Side-chain swaps in a minibinder against an Arm DNA-binding domain

An arginine projects from a short helix in the Arm DNA-binding domain-containing protein of Candidatus Magnetaquicoccus inordinatus, bringing a positive charge to a site otherwise made largely of small, nonpolar and uncharged polar residues. This protein is the target of a 69-residue minibinder with three helices. All structures here are computed, and whether a swap strengthens, weakens or maintains binding is likewise calculated rather than measured.

The target sequence is: MIMAQGKITKRAVDAIQAGTADQFLWDTDLKGFGLKTTTAGKKMYIIQYRHSNRLRRYTIGAHGVLTPEQARKEAIDLLAKVANGEDPAE

The starting binder is: ETAAEIFQQFQNMLVVAYANSKSSKSFTKAFKKIIKELRKLVGGKNYAQQKKKLKKKFSQLLKAMKKED

This is the structural model for those sequences.
């Protein structure tokens, strides 16, 4: 199965269209940083990481409230906390 | 995955390629790579139909990219 990957920019996020299932775009500049587009068309910045051998996903905030660059900065900080053993999703 | 879900993933790949490309040449190269991947995953009638839809979107985005230059 192919996974959409690329640099998450305002232009890319604005152009993404909702589908019949949740859609994911994974950032090529920051591993673990992504964008989820729901079937209703909501665009949410996320991080995905492993914690205690479980795959975890945490929502940073909505596109429009955050810019892609603001969300990437938040993702860096959150992923650093994950590296130190924290689980933002719990 | 259904054919519609697969198409949406490829359309999103195309949109991201547009946003990430600095030139029409690099965007066209990315489009050709996307079509090659589509061929690997989708066969026959579905491939032809989805390729036609993606090519239409590519042409629209290419026109928009040249206008921005």
């Amino acid at each position: 199965m192919i996974m959409a990957q690329g640099k998450i920019t305002k232009r890319a996020v604005d152009a993404i269209q909702a589908g019949t299932a949740d859609q994911f775009l994974w950032d090529t500049d920051l591993k673990g940083f992504g964008l989820k587009t729901t079937t209703a068309g909501k665009k949410m910045y996320i991080i995905q990481y492993r914690h205690s051998n479980r795959l975890r996903r945490y929502t940073i905030g909505a596109h429009g409230v955050l810019t892609p660059e603001q969300a990437r900065k938040e993702a860096i900080d959150l992923l650093a906390k994950v590296a130190n053993g924290e689980d933002p999703a719990e | 995955e259904t054919a519609a879900e697969i198409f949406q993933q490829f359309q999103n790949m195309l949109v991201v390629a547009y946003a990430n490309s600095k030139s029409s040449k690099s965007f066209t190269k990315a489009f050709k790579k996307i079509i090659k991947e589509l061929r690997k995953l989708v066969g026959g009638k579905n491939y032809a139909q989805q390729k036609k839809k993606l090519k239409k979107k590519f042409s629209q985005l290419l026109k928009a990219m040249k206008k921005e230059d």

The arginine is the target's R11. The binder's first helix lies across it and the neighbouring A12, A15 and I16, and along the target's N-terminal loop, from M1 to K7. The second helix contributes L41 and the third E68. Each mutant is made from the baseline, the best design so far, and compared with it.

The first mutant combines E5→K and V16→H in the first helix with L41→M in the second. E5 rests on the target's A21, V16 on its G6 and L25, and L41 on its I2. The swaps are expected to weaken the complex. No reliable bound arrangement emerges, so new contacts cannot be assigned. Histidine may be too bulky and polar for the valine's place, but any of the three could be responsible.

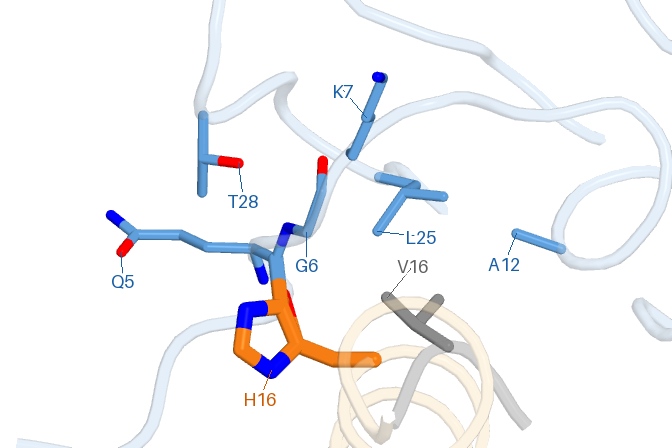
The binder's V16→H near target G6, K7 and L25, with the old side chain gray, the new one orange and target residues blue. In every panel, a dashed line is a polar contact in that particular model; the description keeps to bonds found in a majority of the models.

The next mutant carries Q8→I, V16→K and K57→L. Q8 hydrogen-bonds to the backbone of target Q17 and lies against A18, G19 and Q23; V16 covers target G6 and L25; K57, in the third helix, has no lasting contact. After these swaps, the binder is predicted to bind more loosely, and its placement is uncertain. Isoleucine cannot make the glutamine's hydrogen bond, and lysine brings charge to a nonpolar contact. Both mutants that replace V16 fare poorly, though neither isolates it.

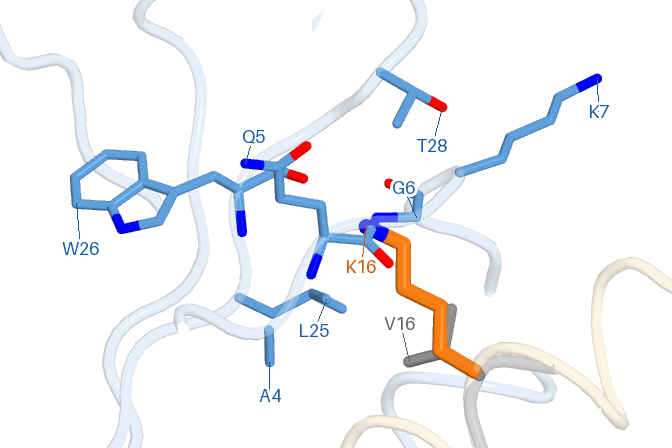
V16→K, laid onto the earlier design's pose, near target G6, K7 and L25.

L41→A shortens the second-helix leucine that touches target I2. Compared with the baseline, it is predicted to preserve affinity. The alanine loses that contact, and the binder's N12 and N20 no longer rest on target I16 and K7. L41 therefore appears dispensable here, perhaps because the binder's F10 and M13 also cover I2. The baseline keeps leucine.

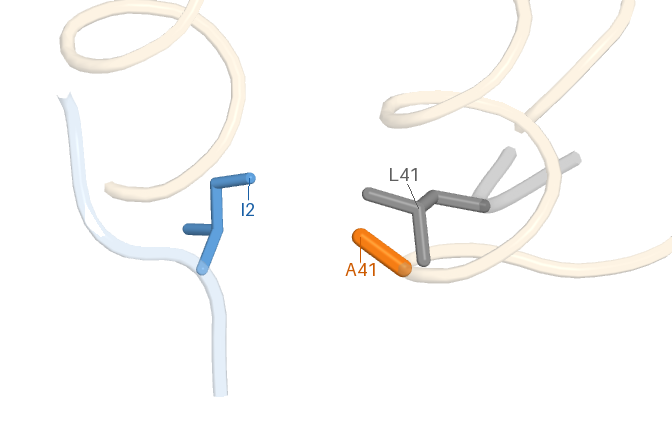
L41→A beside target I2.

E1→L alters the binder's N-terminal residue, which touches target M1, while A19→N alters a first-helix alanine set against target R11 and A12. In the prediction, the pair seems to hurt. The model cannot settle on a complex. One possibility is that position 19 lies too close to the target's helix to accept a larger, polar side chain.

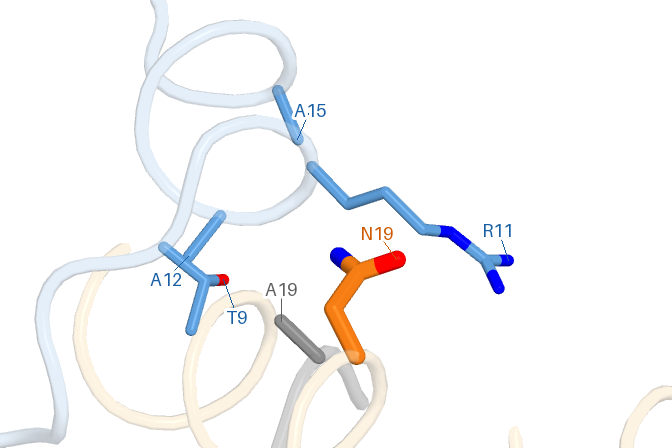
A19→N among target T9, R11, A12 and A15.

Another mutant pairs E1→Q, again beside target M1, with Y18→W, where the first-helix tyrosine leans on target R11. It behaves in the model as a greatly improved binder and becomes the baseline. Q1 still touches M1, while W18 now spans target R11 and A15. The broader ring plausibly covers more of the helix, and aromatic faces suit arginine, although removing the charge at position 1 may also contribute.

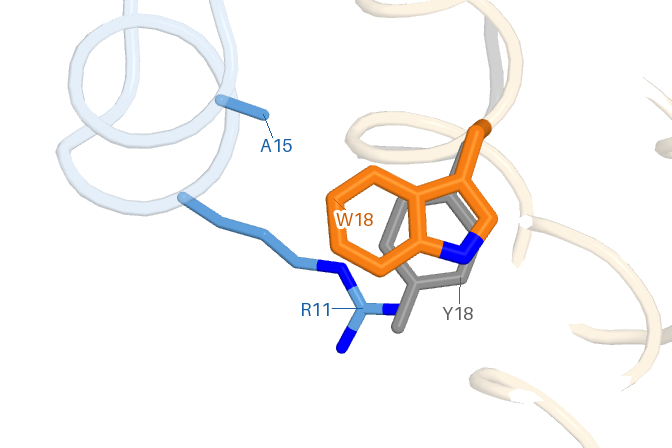
Y18→W beside target R11 and A15.

F10→E, V15→R and A19→Q replace first-helix residues that rest, respectively, on target I2, on A15, and on R11 and A12. Together they are expected to weaken the complex severely. No trustworthy arrangement is found. Each turns a nonpolar contact into a charged or polar one, and the new arginine could also be repelled by target R11. Their separate costs are unknown.

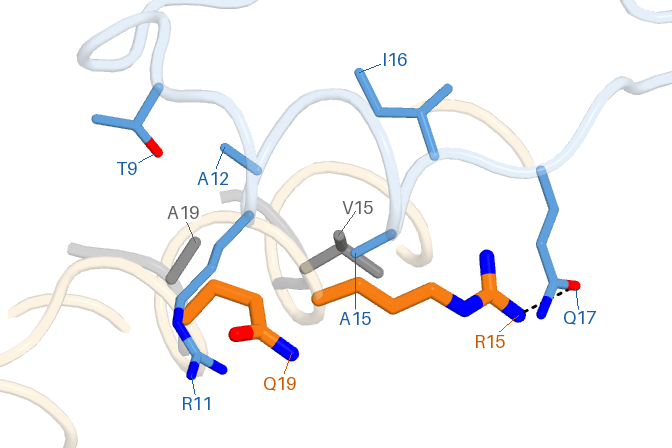
A19→Q and V15→R facing target R11, A12, A15 and I16.

E5→D shortens the acidic side chain lying against target A21. After this swap, the binder is expected to bind as before. D5 hydrogen-bonds to target T20, while the binder's Q1 leaves target M1. A hydrogen bond at the edge of the site may do little more than replace one to water. E5 stays.

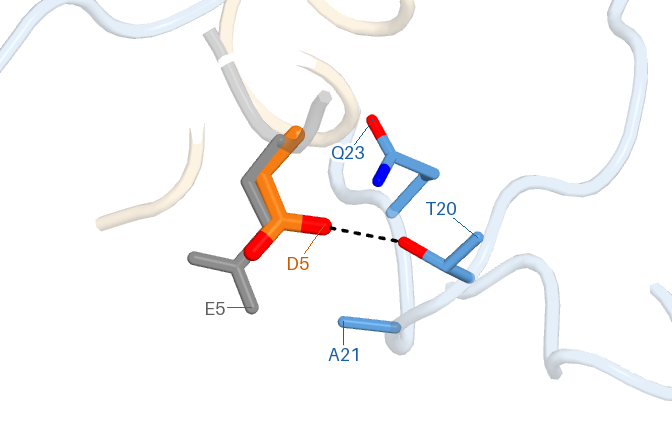
E5→D near target T20, A21 and Q23.

E68→D makes the same shortening in the third helix, where the glutamate forms a salt bridge with target R11. This swap is predicted to reduce affinity relative to the baseline. D68 has no stable partner, and the binder's W18 and Q1 lose touch with target A15 and M1. Since the charge is unchanged, the likely explanation is reach: aspartate is one methylene shorter.

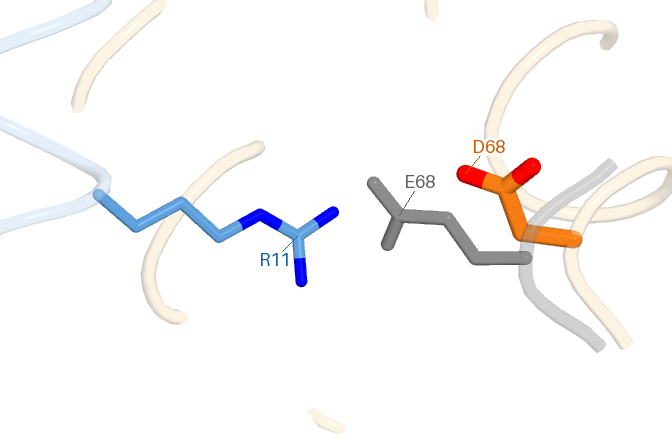
E68→D and target R11.

The following mutant combines E5→L and N12→A with E68→D. In the baseline these residues meet target A21, I16 and R11, respectively. The combination seems to hurt predicted binding. L5 only grazes target A21, A12 only grazes target A4 and Q23, and the salt bridge is again absent. The binder's Q8 trades its hydrogen bond to target Q17 for bonds to T20 and the A21 backbone. Because E68→D is unfavorable alone, the other swaps cannot be judged.

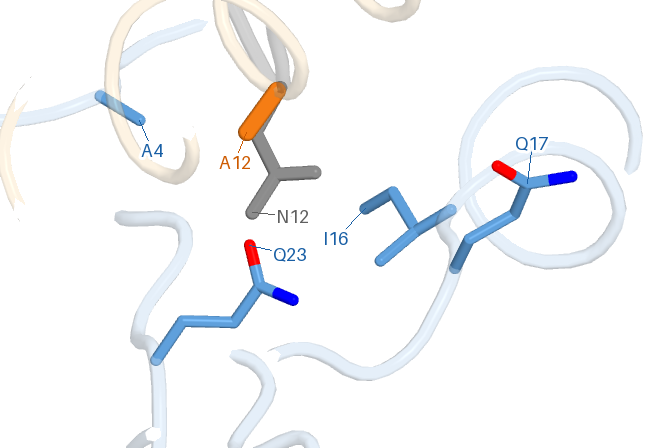
N12→A near target A4, I16 and Q23.

Q9→I replaces a first-helix glutamine that hydrogen-bonds to the backbone of target I2. The mutant is modelled as an improved binder and is carried forward. I9 lies against target I2, M3 and A4, and the binder's Q1 takes over bonding to the I2 backbone. The binder's E5 leaves target A21, and Q8 leaves Q17 and G19. Covering the nonpolar N-terminal stretch apparently outweighs those losses, perhaps helped by the backbone retaining a polar partner.

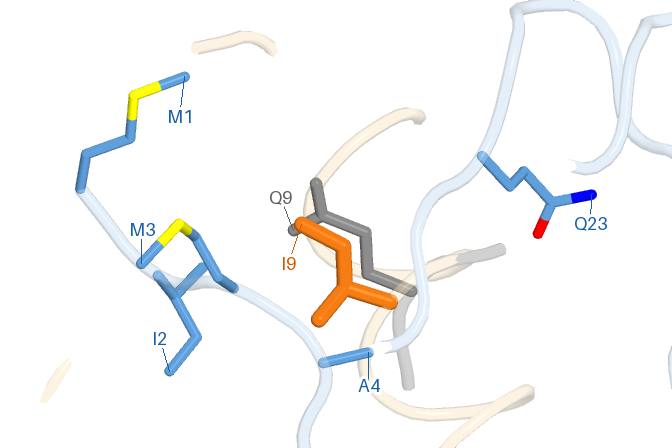
Q9→I alongside target I2, M3 and A4.

K57→R changes a third-helix lysine with no persistent target contact. It is expected to leave the complex about as stable as before. R57 just brushes target Q17. The binder's Q8, M13 and N20 gain contact with target G19, I2 and K7, while N20 loses a hydrogen bond to T9. Position 57 is probably too peripheral for so conservative a swap to matter, and lysine is retained.

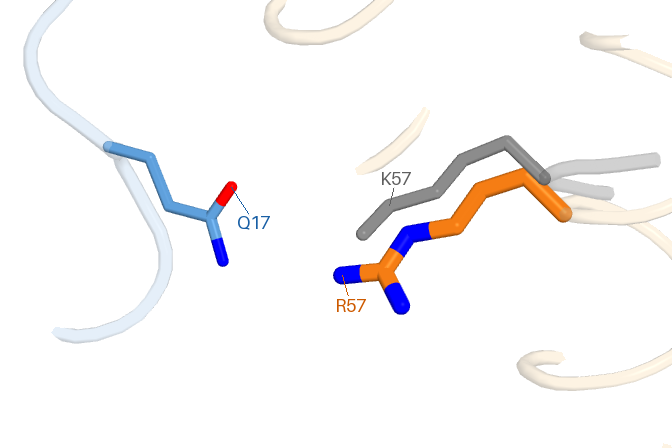
K57→R near target Q17.

I6→P and I9→T both fall in the first helix, where I6 lightly touches target I2 and I9 covers I2, M3 and A4. With these swaps, the binder is computed to bind less tightly. P6 makes no lasting contact, T9 keeps target I2 and A4 but not M3, and the binder's Q1 loses its hydrogen bond. Threonine offers less nonpolar surface and proline can distort a helix, so either could account for the decline.

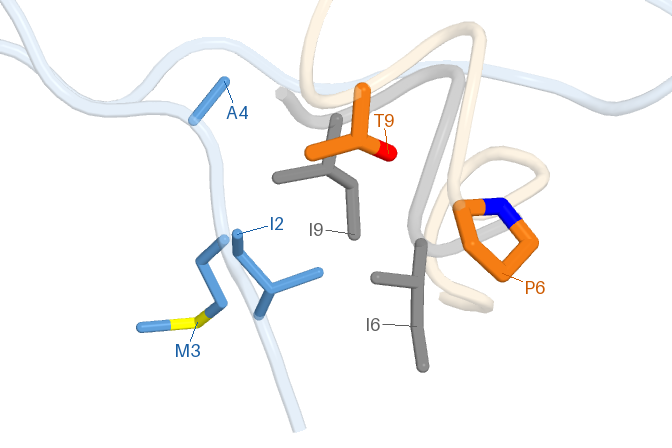
I9→T and I6→P beside target I2, M3 and A4.

Q1→K and E68→K put lysines in place of the residues that bond to the target's I2 backbone and R11. Against the baseline, they are predicted to lower affinity. K1 scarcely reaches I2, and K68 sets a positive charge close to R11. Repulsion in place of a salt bridge is a likely cause, consistent with E68→D, although the lost hydrogen bond may add to it.

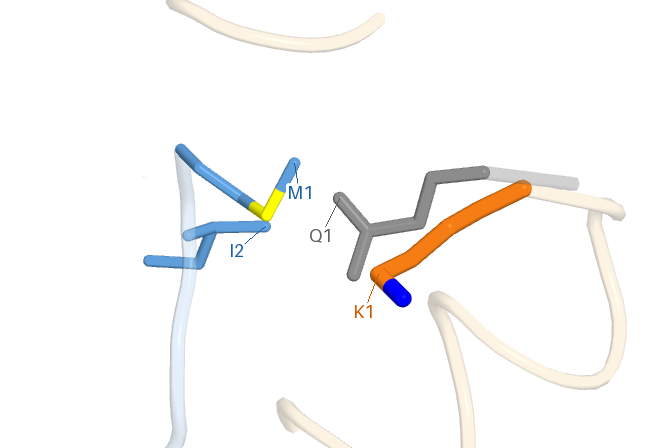
Q1→K near target M1 and I2.

Q1→M again replaces the partner of the target's I2 backbone, this time with M13→Q, at a first-helix position resting on target A4. The pair seems to do nothing to predicted binding and is not kept. The new methionine makes only slight contact with I2, while Q13 touches the target's M1 and hydrogen-bonds to its Q5 backbone. The binder's I9, F10 and V16 lose contact with target A4, I2 and A12. Gains and losses may simply cancel.

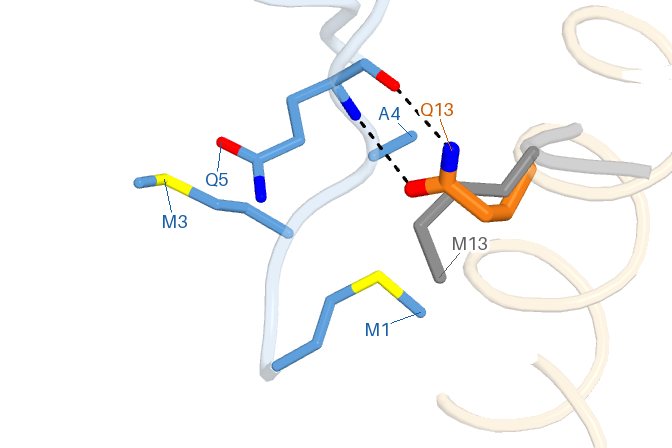
M13→Q among target M1, M3, A4 and Q5.

A further mutant carries N12→L, M13→N and Q50→Y. In this baseline N12 hydrogen-bonds to target Q23, M13 rests on target A4, and Q50, in the third helix, has no steady partner. The mutant is computed to be a better binder, and all three swaps enter the baseline. L12 sits between target A4 and I16, N13 keeps A4 while bonding to the Q5 backbone, and Y50 stays clear of the target. The binder's Q8 also gains a hydrogen bond to target T20. Leucine filling a nonpolar gap is an attractive explanation, but this mutant cannot apportion credit.

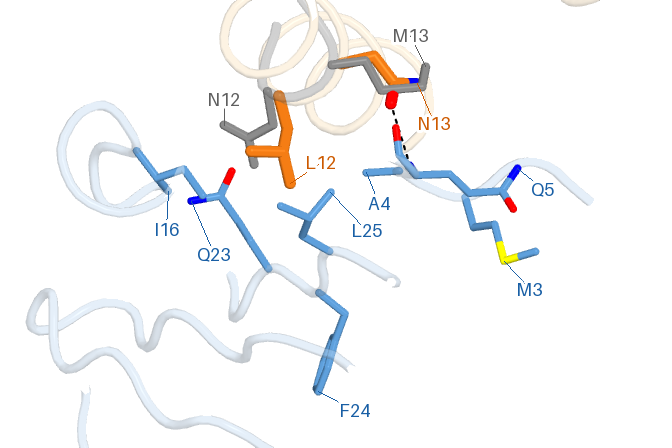
N12→L and M13→N near target A4, Q5, I16 and Q23.

A4→E changes the binder's own A4, a first-helix residue that does not engage the target. The swap is expected to leave the strength of the complex unchanged. E4 also finds no partner, which probably explains the tolerance, even though the binder's Q8 loses its bond to target T20. Alanine remains.

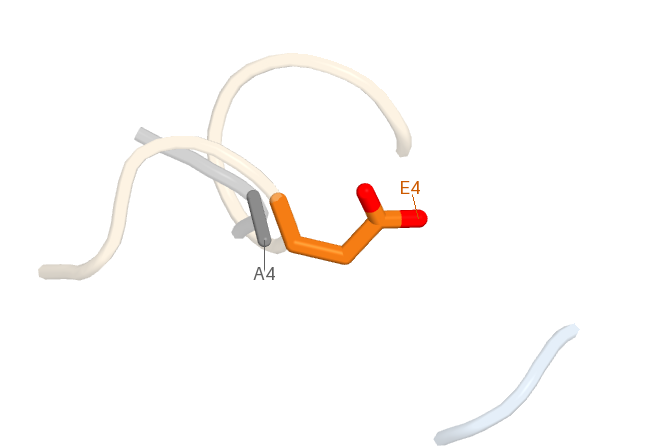
The binder's A4→E, with no target residue close enough to be drawn.

L12→N, L41→A and M65→D are then combined. L12 contacts target A4 and I16, L41 contacts I2, and the third-helix M65 skims R11. After these swaps, the binder is predicted to bind far more loosely. N12 hydrogen-bonds to target Q23, A41 hardly meets I2, and D65 forms a salt bridge with R11, while the binder's A19 loses its backbone hydrogen bond to that arginine. The added salt bridge does not rescue the mutant. Since L41→A was tolerated earlier, suspicion falls on losing L12, though a cost from D65 is not excluded.

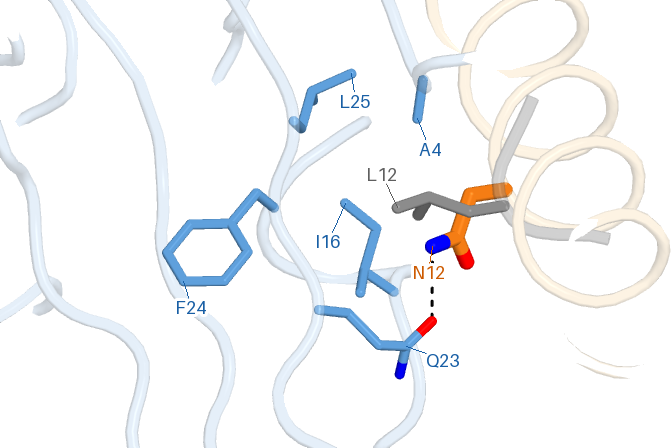
L12→N among target A4, I16, Q23 and L25.

L12→Q alone replaces the leucine between target A4 and I16. Compared with the baseline, it is predicted to reduce affinity sharply. Q12 retains I16 and hydrogen-bonds to the backbone of target F24, but loses A4. The binder's V16 and N20 also come away from target G6 and K7. This isolated swap suggests that position 12 needs nonpolar bulk, which a hydrogen bond cannot replace, in keeping with the alanine and asparagine mutants.

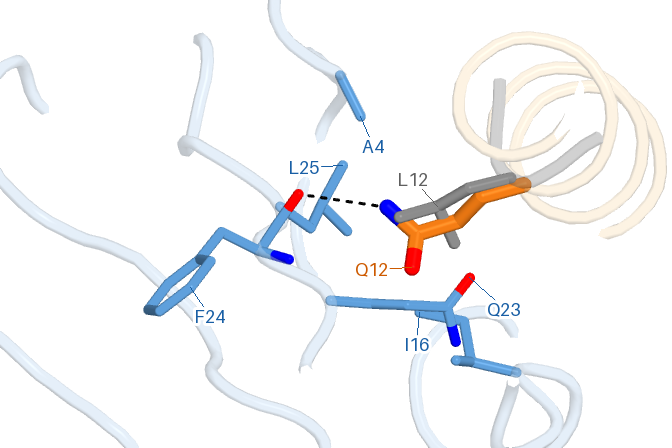
L12→Q among target A4, I16, F24 and L25.

The best design overall carries E1→Q, Q9→I, N12→L, M13→N, Y18→W and Q50→Y. It is predicted to bind far better than the starting design, with a confidently modelled interface.

Its sequence is: QTAAEIFQIFQLNLVVAWANSKSSKSFTKAFKKIIKELRKLVGGKNYAQYKKKLKKKFSQLLKAMKKED

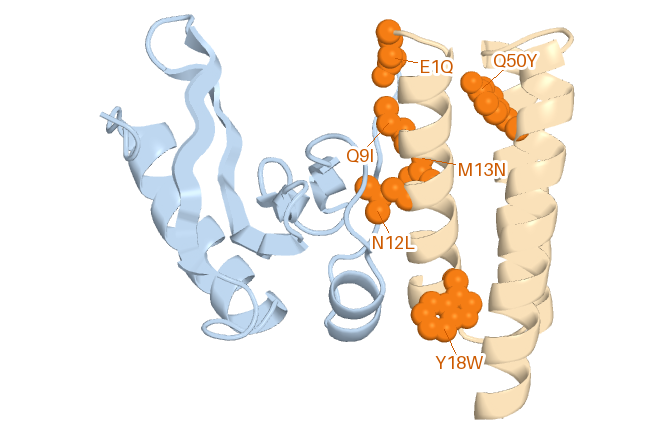
The final complex, with the target pale blue, the binder pale orange and side chains that differ from the start as orange spheres.

The predictions favor a binder whose first helix presents a largely nonpolar face to this target. The clearest preferences are isoleucine at position 9, against target I2, M3 and A4, and leucine at position 12, between target A4 and I16. At target R11 they favor a glutamate at 68, long enough for a salt bridge, and probably tryptophan at 18, which also covers target A15. On evidence from combined swaps only, they favor keeping F10 on target I2, the compact V15 and V16 on target A15 and L25, and the small A19 against the target's helix. The binder's Q1, Q8, N13 and N20 supply hydrogen bonds, mostly to the target's backbone, though none is shown to be essential, and positions 4, 5, 41 and 57 tolerate the single swaps tried. The predictions argue against a shorter or positive residue at 68, possibly proline within the first helix, and above all polar or charged side chains in the nonpolar face, even where they gain a hydrogen bond.